Designing a minibinder against an SCP domain-containing protein from Streptosporangiales

Target sequence: MAGTRPALPDSTTPEFQAEALAEANAYRAKHHAPPLAMDPELNAYAKERAATRSEQSGLDAGHTGLRKGTGENIFWGGGSEAMPGSAAVKNWYDEISSYDFAAAKFSSDSGHFTQLVWKGSTKVGIGRVSGNTGEYVETYIVFVFEPPGNMEGAFAENVLRA

Starting binder, 67 residues: QITYTYEEGVEVVVREGEVTVELDGKLVMKLWKDGTFVLNARGPVDEEELARMLKIRREVRKELESQ

Predicted starting complex, target first:
Amino acid sequence: MAGTRPALPDSTTPEFQAEALAEANAYRAKHHAPPLAMDPELNAYAKERAATRSEQSGLDAGHTGLRKGTGENIFWGGGSEAMPGSAAVKNWYDEISSYDFAAAKFSSDSGHFTQLVWKGSTKVGIGRVSGNTGEYVETYIVFVFEPPGNMEGAFAENVLRA
Amino acid sequence: QITYTYEEGVEVVVREGEVTVELDGKLVMKLWKDGTFVLNARGPVDEEELARMLKIRREVRKELESQ
């Protein structure tokens, strides 16, 4: 395919997944959402998503081809080593400062936060790929949520104040 | 904290431990002294936009290191 590159190698480990899940569930608890449960099939899917996202530079691939009935958060960053799950989860959670709880509707400025704490999402899959560009190690981290969050009309009941 | 204009519409805010880059008043990238960075994307980021962000990262790091 024109404009693509080979996928970055898988860097998902059980320790990475456990750390990422624990961080996500800590934020969910603050917002009165039940903890997510990791699902083995969604983990396999999230690893596949992380790999295919890495086939295009940066975040160019977006959510193209996402399975119906799921939600997705994607993280991309760079550093001296593959980035931990807490880096992605914190970066998504920090969008809380842009969320208008009174309006209770989708905004592209806060969509990662609202998906992260979405009360109605109960399962998650977690994947990571990383590779060295020669200048830095780039990392893609993907969470796939089921049921999906960010459903129009459902923000007030699913995105609770802390 | 120090705020400066990198170019029209691009503001750089330097704090202890963290640098944020804003495009038209919206956060688009965070950068740390050790060179670690993340993109704060609201949607797909094409190759041209990514190249712009990475150029900003390199130039901001260079400016900070010259201090």
């Amino acid at each position: 395919m024109a404009g693509t590159r080979p996928a970055l190698p898988d860097s998902t480990t059980p320790e990475f997944q456990a750390e990422a899940l624990a961080e996500a569930n800590a934020y969910r608890a603050k917002h009165h959402a039940p903890p997510l449960a990791m699902d083995p099939e969604l983990n396999a899917y999230a690893k596949e998503r992380a790999a295919t996202r890495s086939e295009q530079s940066g975040l160019d691939a977006g959510h193209t081809g996402l399975r119906k009935g799921t939600g997705e958060n994607i993280f991309w960053g760079g550093g001296s080593e593959a980035m931990p799950g807490s880096a992605a989860v914190k970066n998504w959670y920090d969008e809380i400062s842009s969320y208008d709880f009174a309006a209770a509707k989708f905004s592209s400025d806060s969509g990662h936060f609202t998906q992260l704490v979405w009360k109605g999402s109960t399962k998650v899959g977690i994947g990571r790929v990383s590779g060295n560009t020669g200048e830095y190690v780039e990392t893609y981290i993907v969470f796939v949520f089921e049921p999906p969050g960010n459903m129009e009309g459902a923000f007030a009941e699913n995105v609770l104040r802390a | 904290q120090i705020t400066y204009t990198y170019e029209e519409g691009v503001e750089v805010v330097v704090r202890e431990g963290e640098v944020t880059v804003e495009l038209d008043g919206k956060l688009v990238m965070k950068l740390w002294k050790d060179g670690t960075f993340v993109l704060n994307a609201r949607g797909p980021v094409d190759e041209e936009e990514l190249a712009r962000m990475l150029k900003i990262r390199r130039e901001v790091r260079k400016e900070l290191e010259s201090q």

The site centers on a target strand running from Phe75 to Gly79. The binder's fifth strand lies alongside it, making backbone hydrogen bonds to target Trp76 and Gly78. Target Leu59, Met83 and Tyr136 extend the nonpolar surface, while target Asp94, Asp109 and Glu135 offer negative charges around it. All structures and outcomes here are computed rather than measured, so read every effect on binding as a prediction.

Each candidate is made from the current lead and compared with it, beginning with the starting binder.

1. Gly43Tyr/Pro44Leu/Asp46Leu alters the loop after the binder's fifth strand. Gly43 has no lasting target contact, Pro44 rests against target Gly62, and Asp46 grazes target Asp60. Is this a better binder, a worse one, or equivalent? Prediction: a worse binder. Tyr43 hydrogen-bonds to target Asp109, but neither leucine finds a partner. Binder Arg42 loses its salt bridge to that aspartate, and hydrogen bonds to target Asn91 disappear. These losses may outweigh the gains, though no single mutation can be blamed.

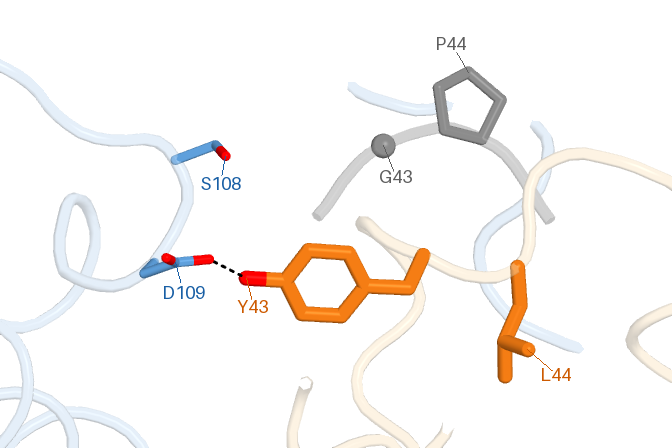
Pro44Leu and Gly43Tyr near target Ser108 and Asp109, with the old binder laid onto the new pose, old side chains gray, new ones orange and target residues blue. In every panel, a dashed line is a polar contact in that particular model; some don't hold up in repeat predictions, and the text doesn't count them.

2. Leu39Met changes a fifth-strand residue that touches target Leu59 and Trp76. Does this candidate bind more tightly than the current lead? Prediction: no, less tightly. Met39 keeps the backbone bond and packing with target Trp76 but loses target Leu59, and binder Arg42 parts from target Asp109. Flexible methionine may fit these surroundings less well than branched leucine.

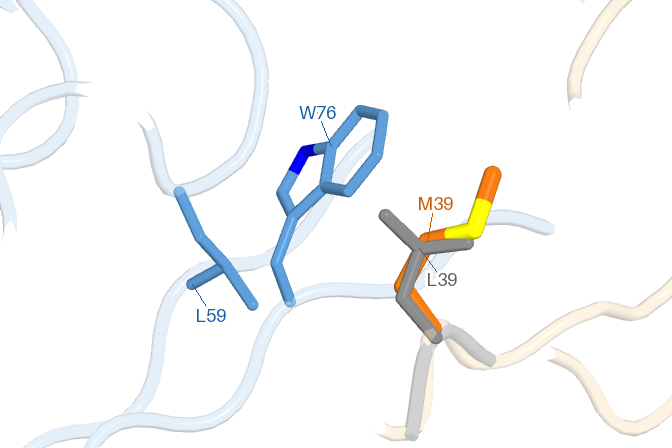
Leu39Met beside target Leu59 and Trp76.

3. Phe37Trp enlarges a fifth-strand ring that lies against target Trp76, Gly78 and Tyr136. Would you expect it to help the binder engage? Prediction: no, it should greatly hinder engagement. No reliable bound arrangement emerges. The larger ring may be hard to accommodate among its present neighbors.

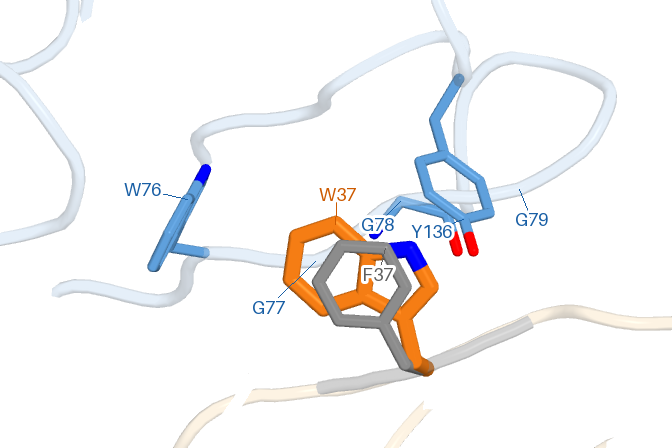
Phe37Trp with target Trp76 through Gly79 and Tyr136.

4. Val45Ala trims a binder loop residue that leans on target Leu59 and pairs with the backbone of target Leu59 and Asp60. How does it change binding? Prediction: it erodes binding severely. The binder can no longer be placed with confidence. Valine's branched side chain plausibly holds the loop where its backbone bonds can form.

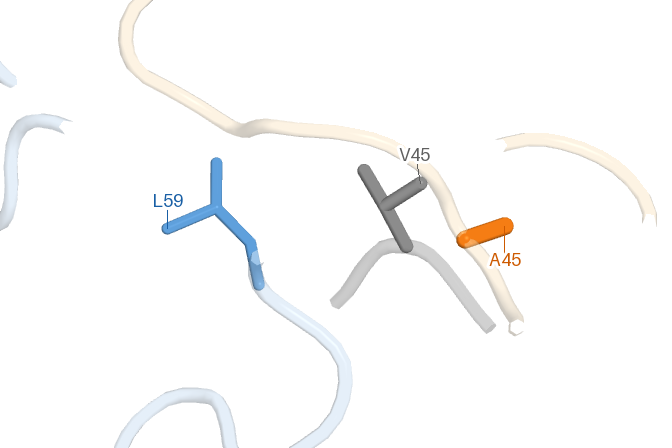
Val45Ala near target Leu59, with the variant laid onto the earlier design's pose.

5. Phe37Trp/Val38Ile/Leu54Lys spans the binder's fifth strand and helix. Phe37 meets target Trp76, Gly78 and Tyr136, Val38 meets target Phe75 and Asn91, and Leu54 brushes target Trp76 and Tyr136. Better, worse, or equivalent? Prediction: a better binder, which becomes the current lead. Trp37 adds target Gly77 and Glu138, Ile38 adds target Met83, and Lys54 hydrogen-bonds to target Ser57 while lying along target Trp76. Since Phe37Trp fares badly alone, one or both accompanying mutations probably help accommodate the ring.

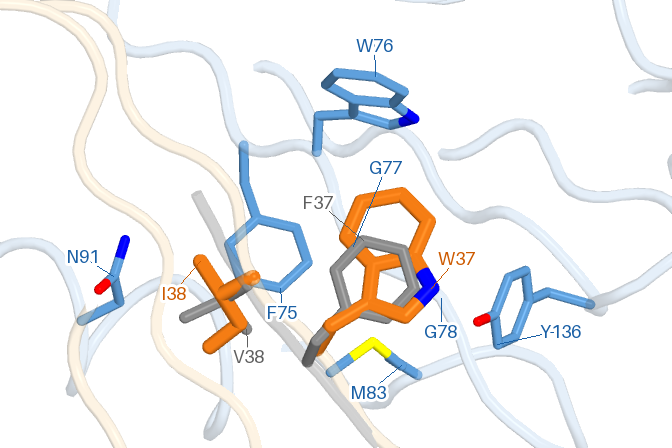
Phe37Trp and Val38Ile with target Phe75 through Gly78, Met83, Asn91 and Tyr136.

6. Pro44Leu replaces a binder loop proline that now has no persistent target contact. Does the variant bind more tightly than the current lead? Prediction: no, less tightly. Leu44 only skims target Asp60, and binder Arg42 and Lys54 lose contacts. Proline restricts the backbone, so removing it may loosen this version of the loop.

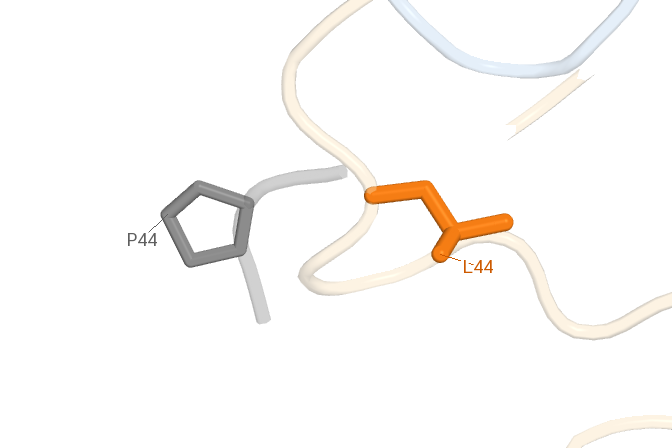
Pro44Leu, with the old binder laid onto the new pose and no target residue close enough to draw.

7. Glu8Pro/Asp46Leu/Glu63Val removes acidic side chains from two binder loops and the helix, none in steady contact with the target. Should this help engagement? Prediction: no, it should hinder it badly. The new residues also lack partners, and binder Arg42 loses contacts with target Ser108 and Asp109. An indirect effect on the binder's shape is possible, but the mutations cannot be separated.

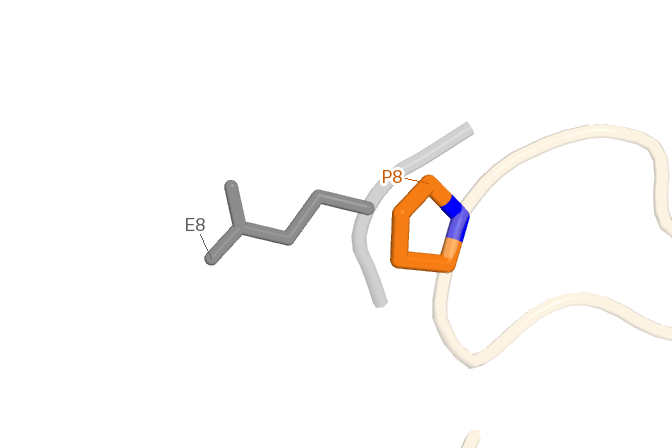
Glu8Pro, with no target residue near enough to show.

8. Leu39Met is applied to the current lead, where Leu39 touches target Trp76 and pairs with its backbone. What happens to binding? Prediction: it erodes. Met39 preserves both interactions, but binder Lys54 leaves target Trp76 and binder Arg42 loses a bond to target Ser108. Other packing appears, so the contacts give no clear explanation.

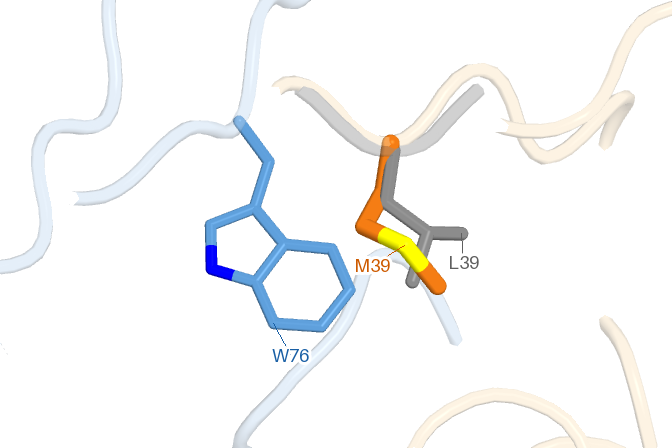
Leu39Met against target Trp76.

9. Asp24Asn neutralizes a binder loop residue with no regular target partner. Is the result better, worse, or equivalent? Prediction: a far worse binder. Asn24 finds no partner either, yet binder Arg42 loses its hold on target Ser108 and Asp109. Direct contacts at the mutated position do not explain so large an effect.

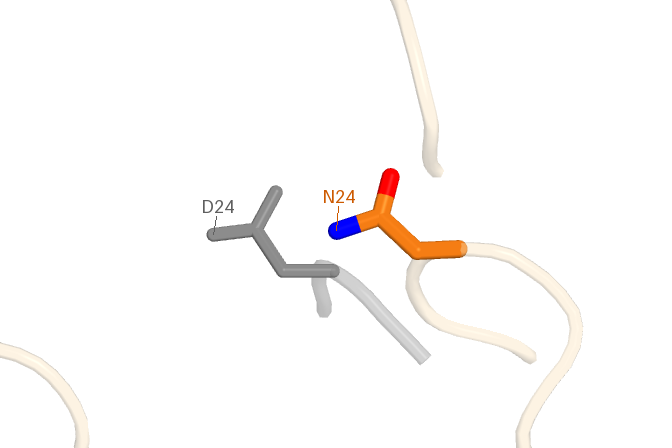
Asp24Asn, with no target residue within drawing range.

10. Leu39Met/Ala41Pro/Gly43Tyr/Pro44Leu remodels the binder's fifth strand and following loop. Leu39 touches target Trp76, Ala41 grazes target Leu59, and Gly43 and Pro44 have no stable contacts. Does it bind more tightly than the current lead? Prediction: yes, more tightly, and all four mutations carry forward. Met39 and Pro41 press against target Trp76, Tyr43 hydrogen-bonds to target Ser108 and Asp109, and binder Arg42 gains a salt bridge to target Glu95. The new proline may set a loop shape that suits the other, previously unhelpful mutations, but it is not tested alone.

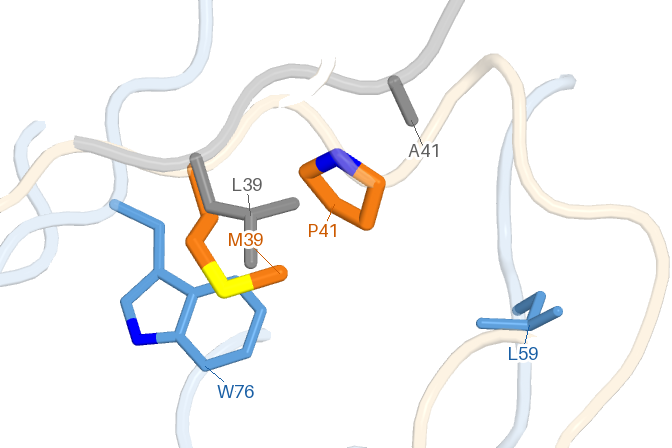
Leu39Met and Ala41Pro with target Leu59 and Trp76.

11. Gly35Asn/Thr36Asn/Arg42Tyr/Leu50Met affects the binder's strand, loop and helix. Gly35 brushes target Gly78 and Gly79, Thr36 meets target Met83, Arg42 bonds to target Glu95, Ser108 and His112, and Leu50 touches target Trp76. Would you expect better engagement? Prediction: no, it should suffer greatly. Tyr42 reaches target Gly62, His63, Ile74 and His112, while the other replacements largely retain their contacts. Losing arginine's salt bridge, along with the bond from binder Tyr43 to target Asp109, may contribute, although any of the four mutations could be responsible.

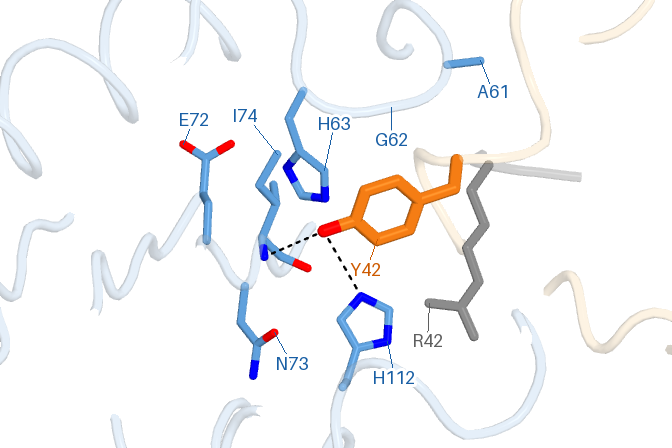
Arg42Tyr among target residues including Gly62, His63, Ile74 and His112.

12. Lys26His/Tyr43Arg/Arg58Tyr changes polar contacts. Lys26, on the binder's fourth strand, forms a salt bridge with target Asp109, loop residue Tyr43 bonds to target Ser108 and Asp109, and helix residue Arg58 pairs with target Glu135. How does binding change? Prediction: it stays about as is, and the current lead remains. His26 hydrogen-bonds to target Asp109, Arg43 has no steady partner, and Tyr58 just reaches target Glu135. The lost interactions may be worth little, as is common where water competes for polar groups.

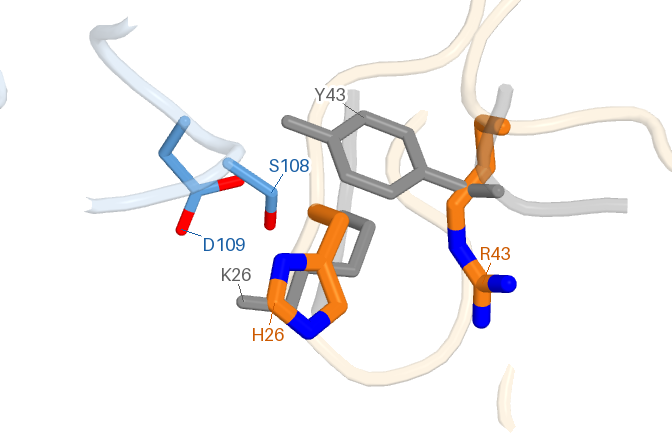
Lys26His and Tyr43Arg near target Ser108 and Asp109.

13. Tyr4Leu/Trp37Phe/Ile38Thr/Leu44Asp shrinks binder Trp37, which covers target Trp76 through Gly78, Tyr136 and Glu138, and binder Ile38, which meets target Phe75 and Asn91. Tyr4 in the first strand and Leu44 in the loop lack lasting target contacts. Better, worse, or equivalent? Prediction: a worse binder. The pose shifts, Phe37 lacks the target Glu138 contact, Thr38 trades target Asn91 for Met83, and Asp44 skims target Phe106 and Ser108. Reduced nonpolar bulk on the strand is one possible cause.

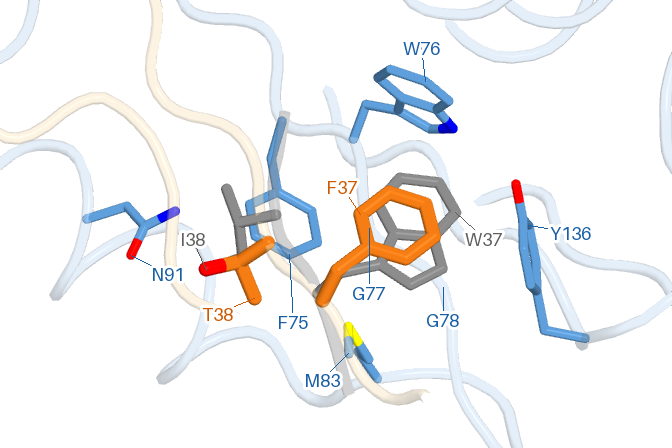
Trp37Phe and Ile38Thr with target Phe75 through Gly78, Met83, Asn91 and Tyr136.

14. Glu47Gln removes the charge from a binder helix residue that lightly touches target Gly58. Does it bind more tightly than the current lead? Prediction: no, about as tightly, and it is not kept. Gln47 hydrogen-bonds to the backbone of target Gln56, while binder Arg42 loses its salt bridge to target Glu95. The changes may cancel.

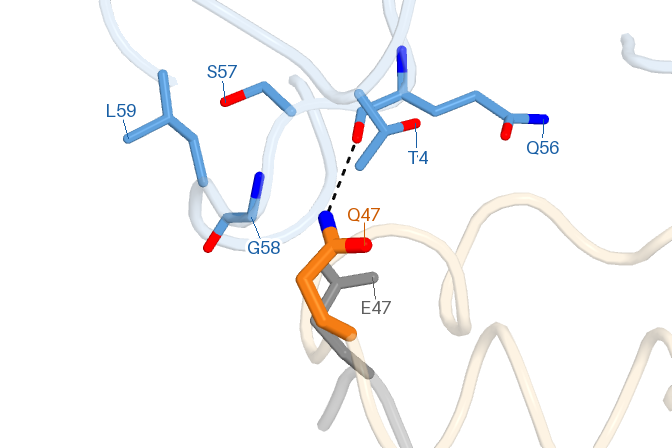
Glu47Gln with target Thr4 and Gln56 through Leu59.

15. Trp37Phe alone reduces the binder ring spanning target Trp76 through Gly78, Tyr136 and Glu138. Should it help the binder engage? Prediction: no, it should hinder engagement greatly. Phe37 keeps its backbone bond to target Gly78 but loses target Trp76 and Glu138. In this background, unlike the starting one, tryptophan's broader face appears important.

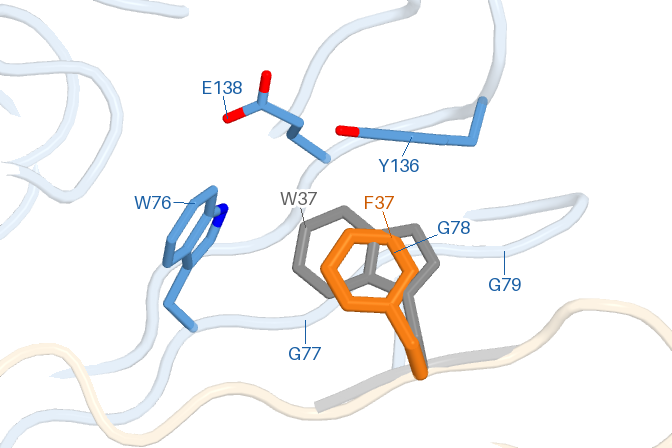
Trp37Phe with target Trp76 through Gly79, Tyr136 and Glu138.

16. Trp37Asn puts a small polar side chain in place of that same ring over the target's glycines and flanking aromatics. What does it do to binding? Prediction: it erodes binding sharply. No dependable pose is found. Glycines leave a flat backbone surface that a ring can cover, and asparagine is probably too small and polar to do so.

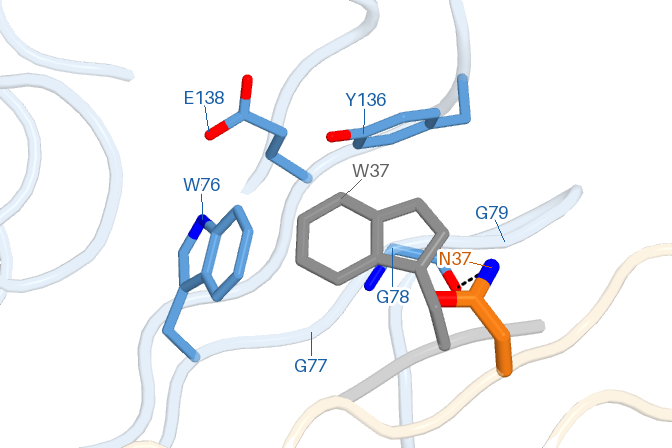
Trp37Asn with target Trp76 through Gly79, Tyr136 and Glu138.

17. Arg61Leu replaces a binder helix residue that both hydrogen-bonds to and rests on target Tyr136. Better binder, worse binder, or equivalent? Prediction: a better binder, and the mutation is kept. Leu61 gives up the hydrogen bond but stays against the ring. A compact nonpolar side chain may cover it without the cost of immobilizing and partly burying a charged arginine.

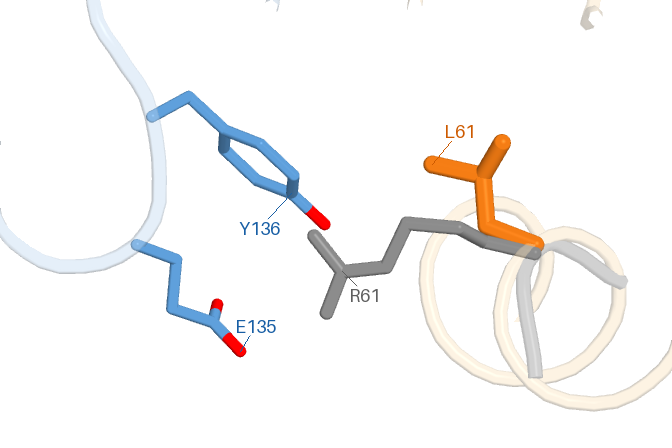
Arg61Leu beside target Glu135 and Tyr136.

Candidate 17 is the best design overall and is predicted to bind far better than the start. It carries Phe37Trp/Val38Ile/Leu39Met/Ala41Pro/Gly43Tyr/Pro44Leu/Leu54Lys/Arg61Leu.

Final sequence: QITYTYEEGVEVVVREGEVTVELDGKLVMKLWKDGTWIMNPRYLVDEEELARMKKIRREVLKELESQ

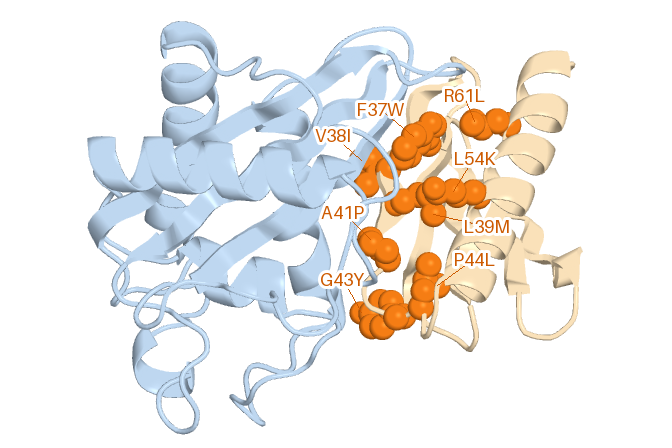
The final complex, with the target pale blue, the binder pale orange and side chains that differ from the start as orange spheres.

The predictions favor a binder strand that pairs with the backbone of target Trp76 and Gly78 and covers the surface around them. Binder position 37 wants an aromatic ring, preferably tryptophan once Ile38 and Lys54 are present. Binder Met39, Pro41, Leu50 and the carbon stem of Lys54 gather around target Trp76, and leucine at binder position 61 suits target Tyr136 better than arginine does. Around this core, binder Lys26, Lys30, Arg42 and Arg58 meet target Asp109, Asp94, Glu95 and Glu135 respectively, though not every salt bridge seems essential.

The predictions discourage shrinking binder positions 37 or 45, and assuming that a residue without target contacts, such as binder Asp24, is free to change. They also discourage taking mutations out of context: Phe37Trp, Leu39Met and Pro44Leu each weaken predicted binding alone, yet each belongs to a favored combination.